Scientist: The starting design is a 68-residue minibinder with this sequence: PNFENITAEDLIALLNNDEFKDPALRRQFMKDGFPGLTIEEIDAYLAKIDAGEFTDEDAAAIKKFAAQ

Its target is a PE domain-containing protein from Actinomycetes, possibly just one domain of it: MPTFEDPAADADEVQTALRALAHATRSIDDPREIYSVLGSLTAALASMSQSLHQIATFHDDGPRKSEWMPEASAKARSASYRVSWDLHRAGEMLRQVGETVANAHVAEAMLAYHREFPEHSRSTTPAADHRIGL

Computed backbone of the complex, before any changes:
Amino acid sequence: MPTFEDPAADADEVQTALRALAHATRSIDDPREIYSVLGSLTAALASMSQSLHQIATFHDDGPRKSEWMPEASAKARSASYRVSWDLHRAGEMLRQVGETVANAHVAEAMLAYHREFPEHSRSTTPAADHRIGL
Amino acid sequence: PNFENITAEDLIALLNNDEFKDPALRRQFMKDGFPGLTIEEIDAYLAKIDAGEFTDEDAAAIKKFAAQ
């Protein structure tokens, strides 16, 4: 369960959920799930980009990081600048990945999946036959 | 990133890392840290660093171009 207060615990849950998603998408039984998955991943990528930028911002806050690393060596200071640079770049890369997934999500919305069913199938409910209403 | 407090020592140590021997990566790092510098100015400062001629005065001069 997400804590919203414990970043390490929440990161562990992300890792577990992504592993489960990788397994679940190996054999998608119902392709109508794809629209929802792409929408959720678009939002998740935006959240991940924001998280990396926020972590990098700790390293941008000279006074605050000095409270946690008093008398830091030149090597430690250089590592801190390297982390900020890498995480801001990774956050921008994730933002762009999120745009690409969002484009796929939009394109997925244009598809109508049809499978022949017994006579009682609900083809007279247009919203039920398409996911495009979102 | 926020490089407004980076020292000449910090910058030299970072750029002397083996990974930063790639000229394109070095330019990207400098442009990201000091977006107000032109590519020509970046190349001049990198040449000073490689020659061992980058001073505390140089570091003070480029800090004005750091992003917050």
């Amino acid at each position: 369960m997400p804590t919203f207060e414990d970043p390490a615990a929440d990161a562990d849950e992300v890792q577990t959920a992504l592993r489960a998603l990788a397994h679940a998408t190996r054999s998608i039984d119902d392709p109508r799930e794809i629209y929802s998955v792409l929408g959720s991943l678009t939002a998740a990528l935006a959240s991940m980009s924001q998280s990396l930028h926020q972590i990098a911002t700790f390293h941008d806050d000279g006074p605050r990081k000095s409270e946690w690393m008093p008398e830091a060596s030149a090597k430690a200071r250089s590592a801190s600048y390297r982390v900020s640079w890498d995480l801001h770049r990774a956050g921008e890369m994730l933002r762009q990945v999120g745009e690409t997934v969002a484009n796929a999500h939009v394109a997925e919305a244009m598809l109508a999946y049809h499978r022949e069913f017994p006579e009682h199938s609900r083809s007279t409910t247009p919203a039920a036959d398409h996911r495009i209403g979102l | 990133p926020n490089f407004e407090n980076i020292t000449a020592e910090d910058l030299i140590a970072l750029l002397n890392n083996d990974e930063f021997k790639d000229p394109a990566l070095r330019r990207q790092f400098m442009k990201d840290g000091f977006p107000g510098l032109t590519i020509e100015e970046i190349d001049a400062y990198l040449a000073k660093i490689d020659a061992g001629e980058f001073t505390d005065e140089d570091a003070a001069a480029i800090k004005k171009f750091a992003a917050q």

How does the binder sit on the target?

Colleague: At this stage it can't be placed there with any confidence. All the structures and outcomes here are computed predictions, with no experimental check behind them.

Scientist: Take that as the working design, against which a mutant is compared. What happens with the binder swaps E19R and Q28F?

Colleague: The mutant ranks worse. A loop charge flips from negative to positive, and a polar amide in helix 2 becomes an aromatic ring. Neither design has a reliable placement, so contacts can't explain the drop.

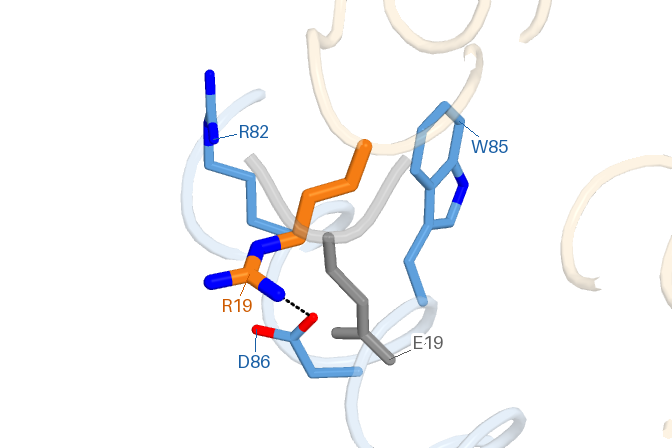
E19R near target R82, W85 and D86, with the old binder laid onto the new pose, the old side chain gray, the new one orange and target residues blue. Here and below, any dashes link polar atoms that lie close in one sampled model; a bond that most other predictions lack is treated as absent in the text.

Scientist: How about F29T with D32G?

Colleague: That pair is computed to be unfavorable, so the start remains the working design. Helix 2 gives up an aromatic ring and a carboxylate for residues that generally suit helices poorly. That may matter, but with the placement still uncertain, no particular contact can be blamed.

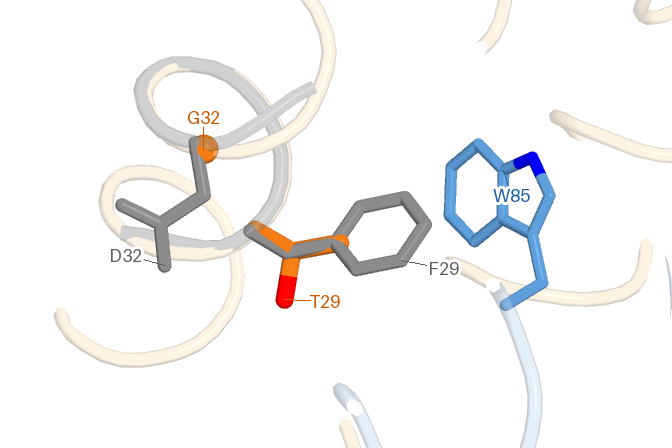
D32G and F29T near target W85, with the old binder superimposed on the new pose.

Scientist: What does N17E do?

Colleague: It ranks better and becomes the working design. The binder now takes a defined position, with E17, in a loop, forming a salt bridge to target R82. Glutamate is longer than asparagine and negatively charged, which plausibly lets it reach the arginine and help orient the binder.

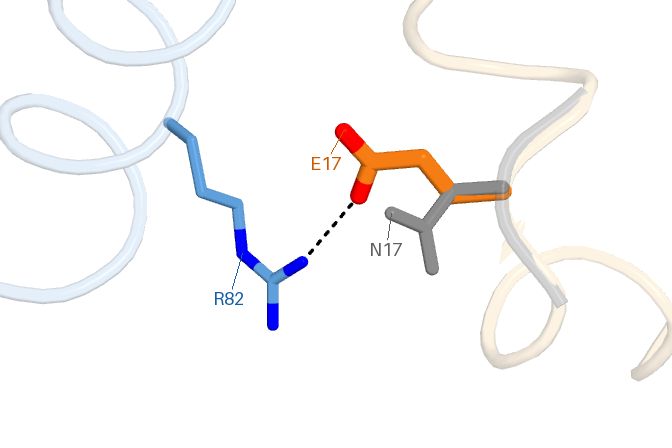
N17E beside target R82.

Scientist: And L14T, in helix 1?

Colleague: The ranking hardly moves, and leucine stays. L14 rests against target S78, whereas threonine hydrogen bonds to that serine and touches target R82. Binder F20 also comes against R82, and binder Q28 against target W85. These additions bring no net gain, perhaps because nonpolar surface is given up for them.

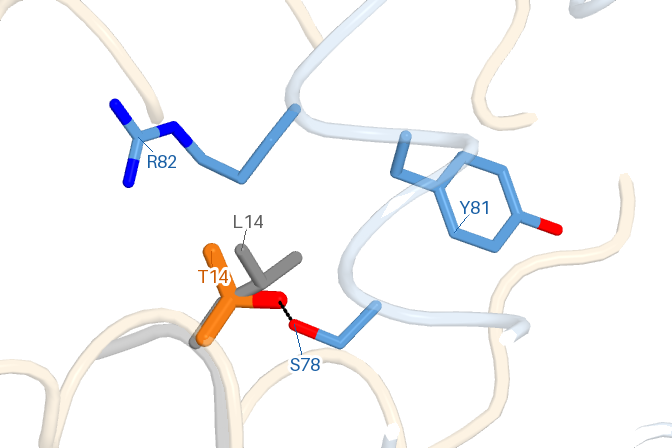
L14T among target S78, Y81 and R82.

Scientist: Suppose E4S and L14I go in together.

Colleague: This mutant ranks far better, and both swaps are carried forward. I14 keeps leucine's contact with target S78 and adds target R82. Binder F20 also meets R82, and binder N5 gains a backbone hydrogen bond to target Y81. Loop position 4 has no lasting target contact before or after, so isoleucine's fit looks the likelier cause, though E4S may contribute.

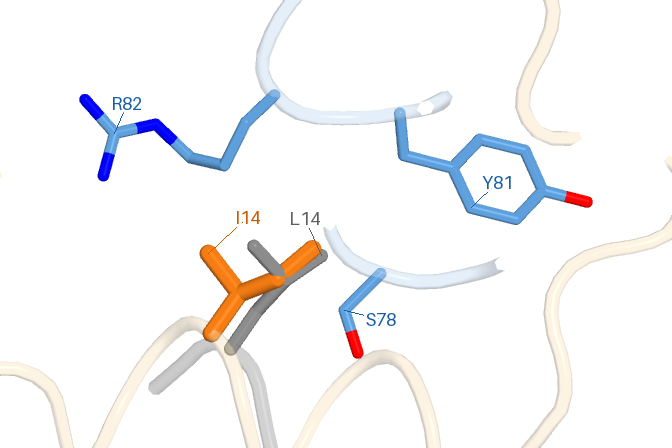
L14I with target S78, Y81 and R82.

Scientist: From there, what is the effect of I14T alone?

Colleague: It is predicted to be very harmful. Threonine still touches target R82 and hydrogen bonds to target S78, but binder N5 loses its bond to target Y81 and binder L25 leaves target W85. New contacts from binder E17 to S78 and binder Q28 to W85 don't compensate. Both side chains branch next to the backbone, so isoleucine's larger, wholly nonpolar surface seems to be what counts.

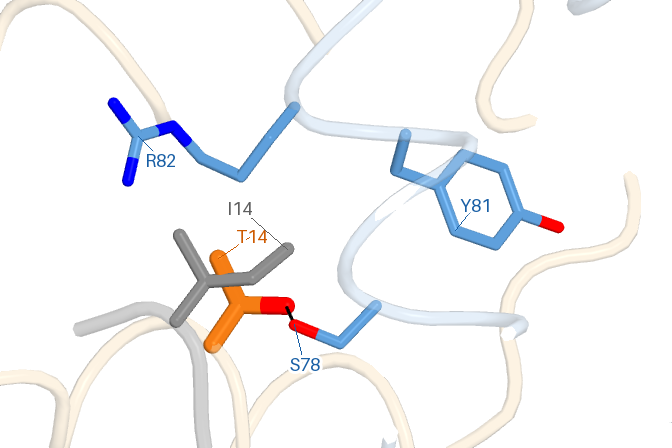
I14T next to target S78, Y81 and R82.

Scientist: What about P1L plus A13I?

Colleague: Together they are computed to be favorable, and both join the working design. Like proline, L1 lies against target S84, W85 and H88, but it adds backbone hydrogen bonds to target D60 and H88. In helix 1, A13 only grazes target S78, while the larger I13 sits against both it and target A74. Binder N5 loses its backbone bond to target Y81. A terminus freed from proline's ring could explain the gain, as could fuller packing along the helix.

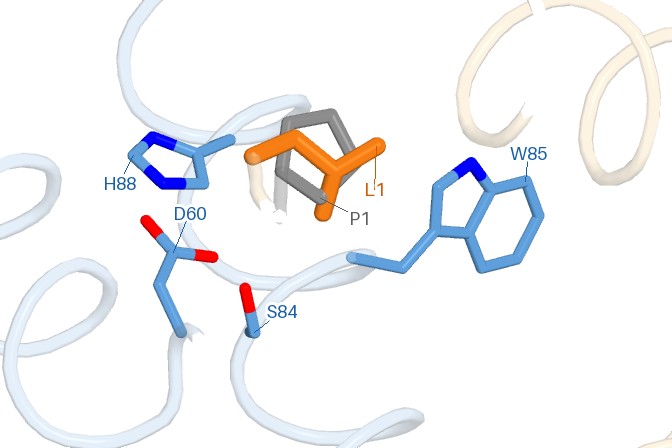
P1L among target D60, S84, W85 and H88.

Scientist: How does F3K with D10F fare?

Colleague: It ranks far worse, and the binder no longer has a dependable placement. In the working design, F3 and D10 both lean on target Y81, and D10 forms a salt bridge with target R77. The mutant replaces the loop's aromatic ring with a positive charge and the helix's acid with a bulky ring. Either change could be responsible.

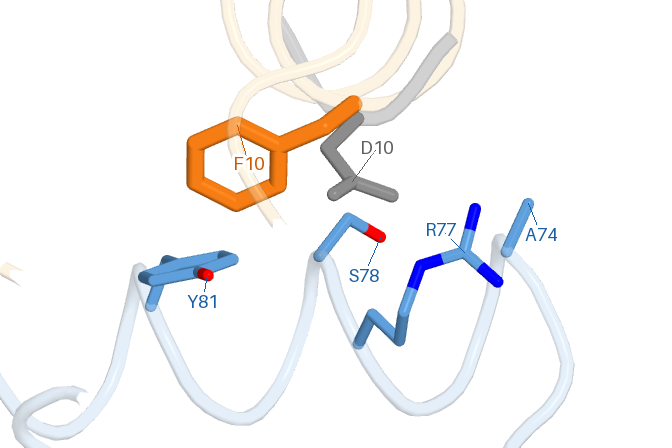
D10F near target A74, R77, S78 and Y81, with the mutant laid onto the earlier design's pose.

Scientist: And N5G with D10E?

Colleague: That is predicted to be harmless but no improvement, so it isn't kept. Binder position 5 trades its contacts with target D61 for a backbone hydrogen bond to target Y81. E10 retains the salt bridge to target R77, leaves Y81 and makes a backbone hydrogen bond to target S78. Binder E9 loses its own bridge to R77, and binder I14 slips off target R82. The exchanges appear to balance.

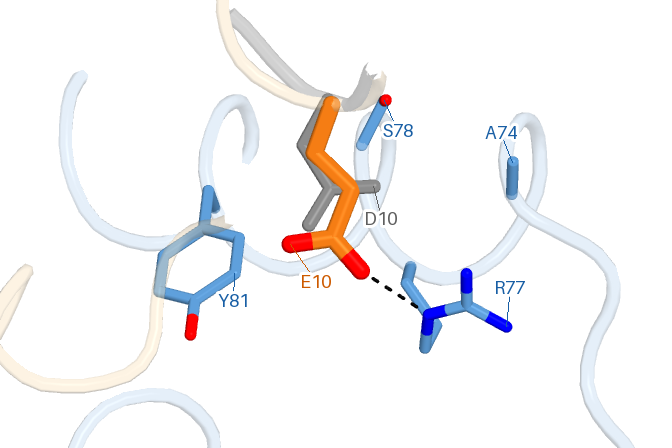
D10E with target A74, R77, S78 and Y81.

Scientist: What does I14H give?

Colleague: A mutant that ranks far worse. Histidine still meets target R82 but lacks isoleucine's contact with target S78. A flat, polar ring probably fits this spot less well than a compact hydrocarbon side chain.

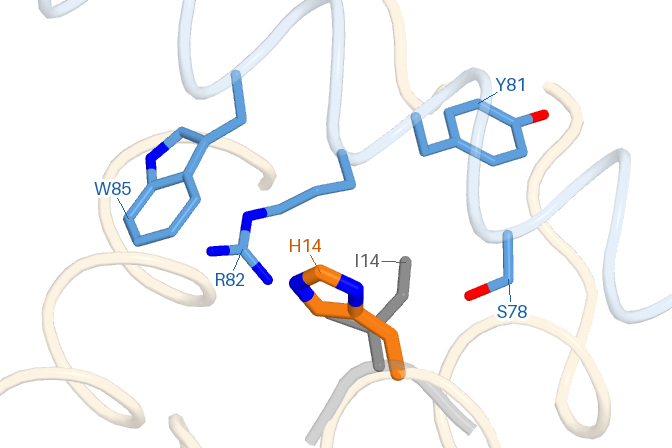
I14H among target S78, Y81, R82 and W85.

Scientist: What if D10E is made by itself?

Colleague: It ranks about level with the working design, which keeps D10. The longer acid holds the salt bridge to target R77 and touches target A74 in place of Y81. Again binder E9 loses its bridge to R77 and binder I14 its contact with target R82. Position 10 seems to accept either length of acid.

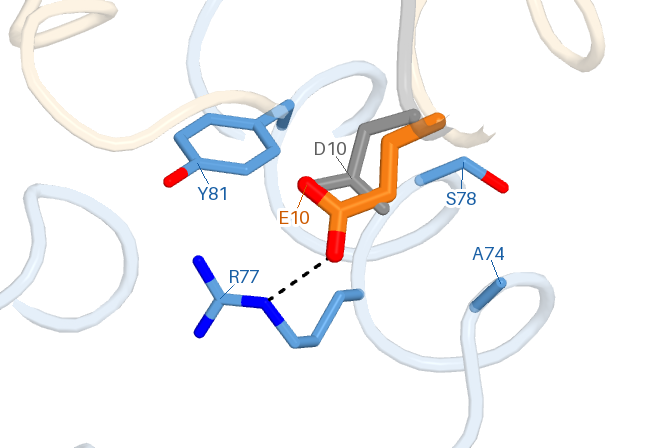
D10E alone, beside target A74, R77, S78 and Y81.

Scientist: Over in helix 2, how does D32H do?

Colleague: It is computed to be strongly unfavorable. D32 both touches target W85 and hydrogen bonds to it. Histidine lies against target W85 and H88 but makes no such bond. Meanwhile binder E19 gains a salt bridge with target R89 while nearing the like charge of target D86. A carboxylate is a good partner for tryptophan's ring NH, so losing it is a likely cost, possibly compounded by that repulsion.

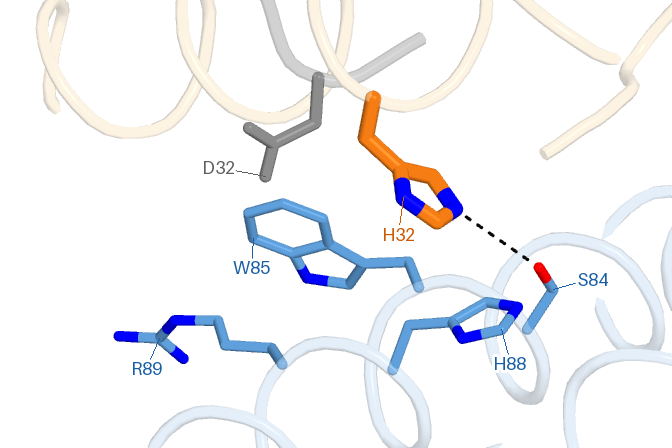
D32H near target S84, W85, H88 and R89.

Scientist: Consider N2E together with D10E.

Colleague: That mutant ranks worse. E2 preserves the packing and backbone hydrogen bonds with target D60 and D61, but loses the bond from asparagine's side chain to the D61 backbone. E10 still pairs with target R77, while binder E9 loses that pairing and binder N5 gains a backbone bond to R77. Since D10E alone is neutral, suspicion falls on N2E, which removes a hydrogen bond donor and puts a negative charge beside an acidic loop.

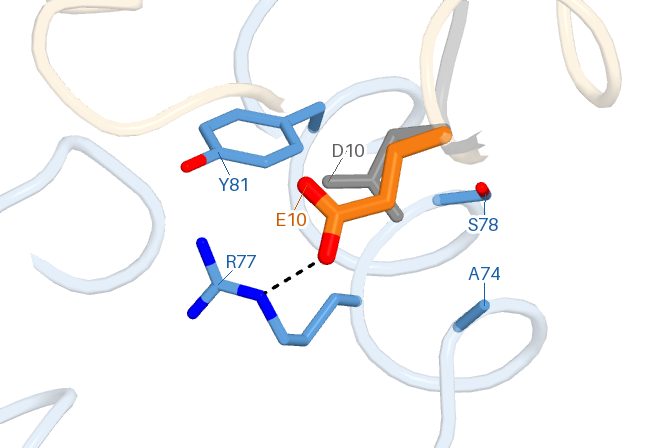
D10E in this double mutant, with target A74, R77, S78 and Y81.

Scientist: What comes of I6F and D32M?

Colleague: They are predicted to be very harmful as a pair. F6 still touches target Y81 but lacks the backbone hydrogen bond I6 makes to it. M32, like histidine, contacts target W85 and H88 without hydrogen bonding to W85. Binder L1 also loses its packing against H88, binder E9 loses its bridge to target R77, and binder E19 approaches the acidic target D86. This fits a need for aspartate at 32, though I6F may share the blame.

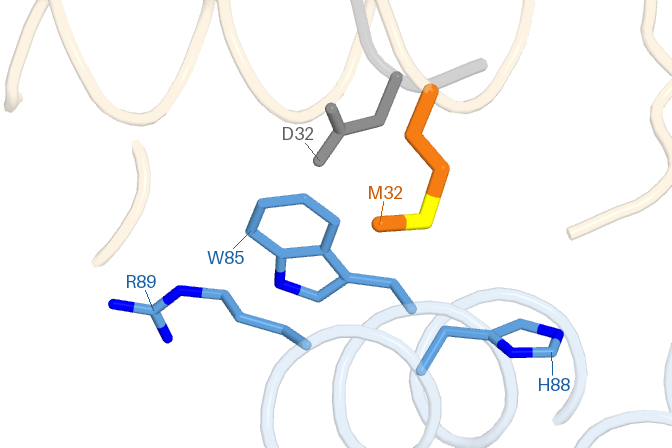
D32M beside target W85, H88 and R89.

Scientist: And N2L combined with L25I?

Colleague: The combination ranks far worse. L2 merely brushes the target, without asparagine's hydrogen bonds to target D60 and D61. Its neighbor L1 loses the bond to D60 and its packing against target S84 and W85, as if the terminus were peeling away. In helix 2, I25 scarcely reaches W85, where leucine makes real contact. Both regions loosen, so neither swap can be singled out.

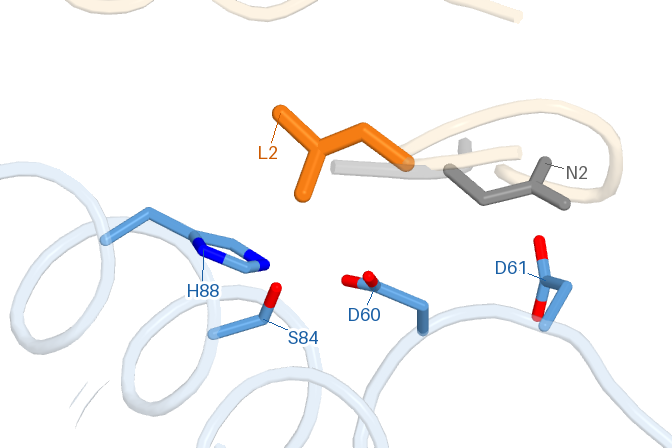
N2L among target D60, D61, S84 and H88.

Scientist: How does L1K compare?

Colleague: That swap is computed to be highly unfavorable. Leucine's packing against target S84, W85 and H88 disappears along with its backbone hydrogen bonds, leaving lysine in faint contact with target D60. A positive side chain might be expected to suit that aspartate, but it forms no salt bridge. Nonpolar packing apparently holds the terminus in place.

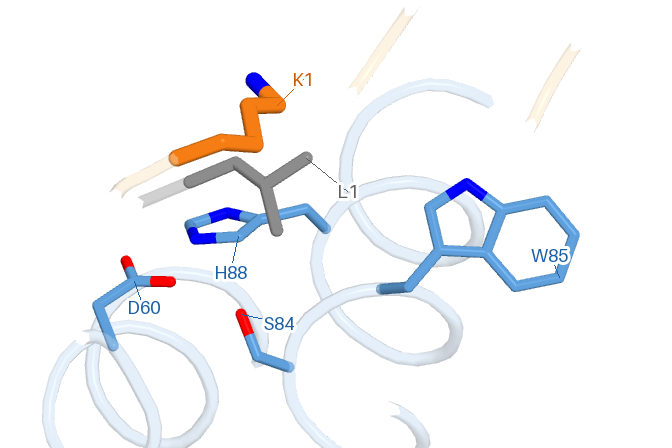
L1K with target D60, S84, W85 and H88.

Scientist: What about I14F with Q28N?

Colleague: It ranks far worse than the working design. F14 reaches target R82 and W85 and makes a backbone hydrogen bond to target S78, but no longer nestles against that serine. The shorter N28 nearly loses touch with W85. Binder D10 gains a backbone bond to S78, while binder E9 loses its bridge to target R77. The ring may be too bulky, the amide too short, or both.

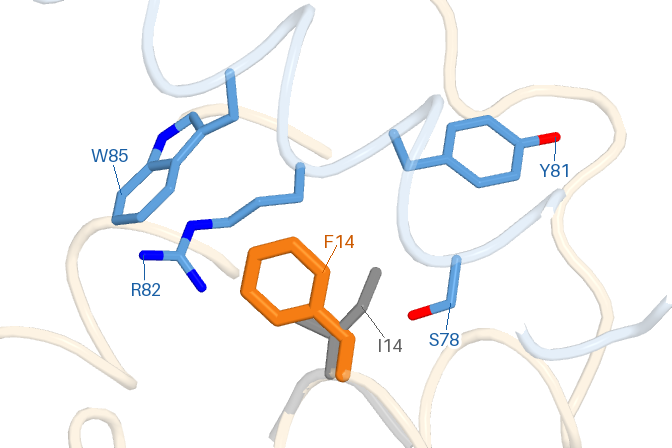
I14F near target S78, Y81, R82 and W85.

Scientist: And F3L with D10L?

Colleague: The pair is predicted to be very harmful, and the binder's position becomes uncertain. Leucine keeps position 3 nonpolar but removes the ring that meets target Y81, and at position 10 it cannot form a salt bridge with target R77. As with F3K and D10F, the two losses can't be separated.

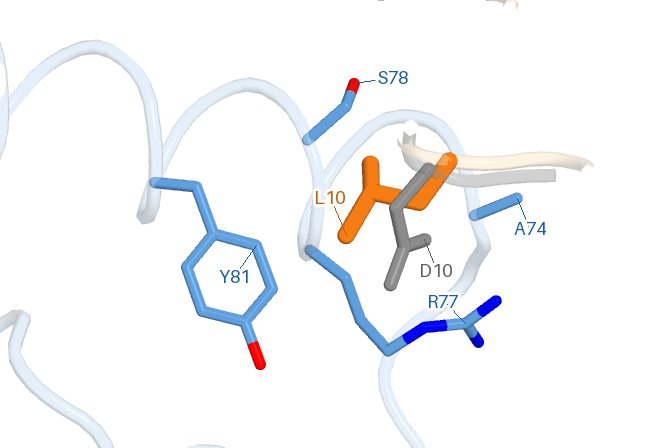
D10L near target A74, R77, S78 and Y81, with the mutant superimposed on the earlier design's pose.

Scientist: Which design is best overall, then?

Colleague: The working design carrying P1L, E4S, A13I, L14I and N17E. It ranks far better than the start, and its interface is predicted with confidence. Its sequence is: LNFSNITAEDLIIILNEDEFKDPALRRQFMKDGFPGLTIEEIDAYLAKIDAGEFTDEDAAAIKKFAAQ

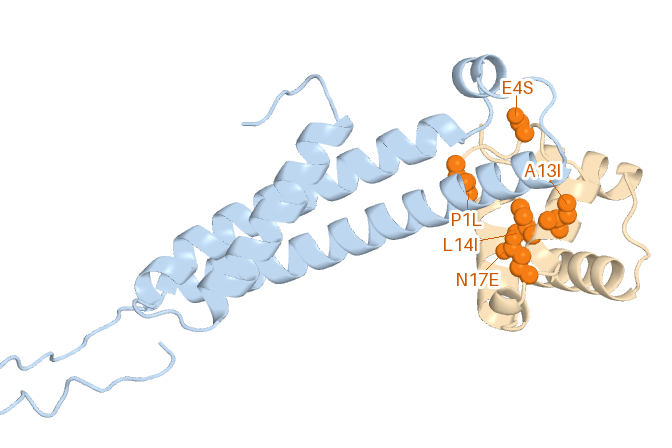
The whole final complex, with the target pale blue, the binder pale orange and side chains that differ from the start as orange spheres.

Scientist: So what does this target want from a binder?

Colleague: The predictions favor nonpolar packing along the target's helical face, with acids placed against its arginines. Binder E9 and D10 pair with target R77, with glutamate also tolerated at 10, and binder E17 and E19 pair with target R82. Between them, binder I13 and I14 cover target A74, S78 and R82. Isoleucine is preferred at 14 over threonine, histidine and possibly phenylalanine.

At the binder's N terminus, they favor a nonpolar leucine at 1 against target S84, W85 and H88, and a neutral, hydrogen-bonding asparagine at 2 beside target D60 and D61. Binder F3 and I6 rest on target Y81. Binder F20, L25, Q28 and F29 gather around target W85, and binder D32 hydrogen bonds to it.

They disfavor lysine at 1, replacing the aspartate at 32, and stripping out F3's ring and D10's charge together. Paired swaps also argue against an acid or a leucine at 2. A bigger side chain that touches more of the target tends to be a poor trade when it costs a well-placed hydrogen bond.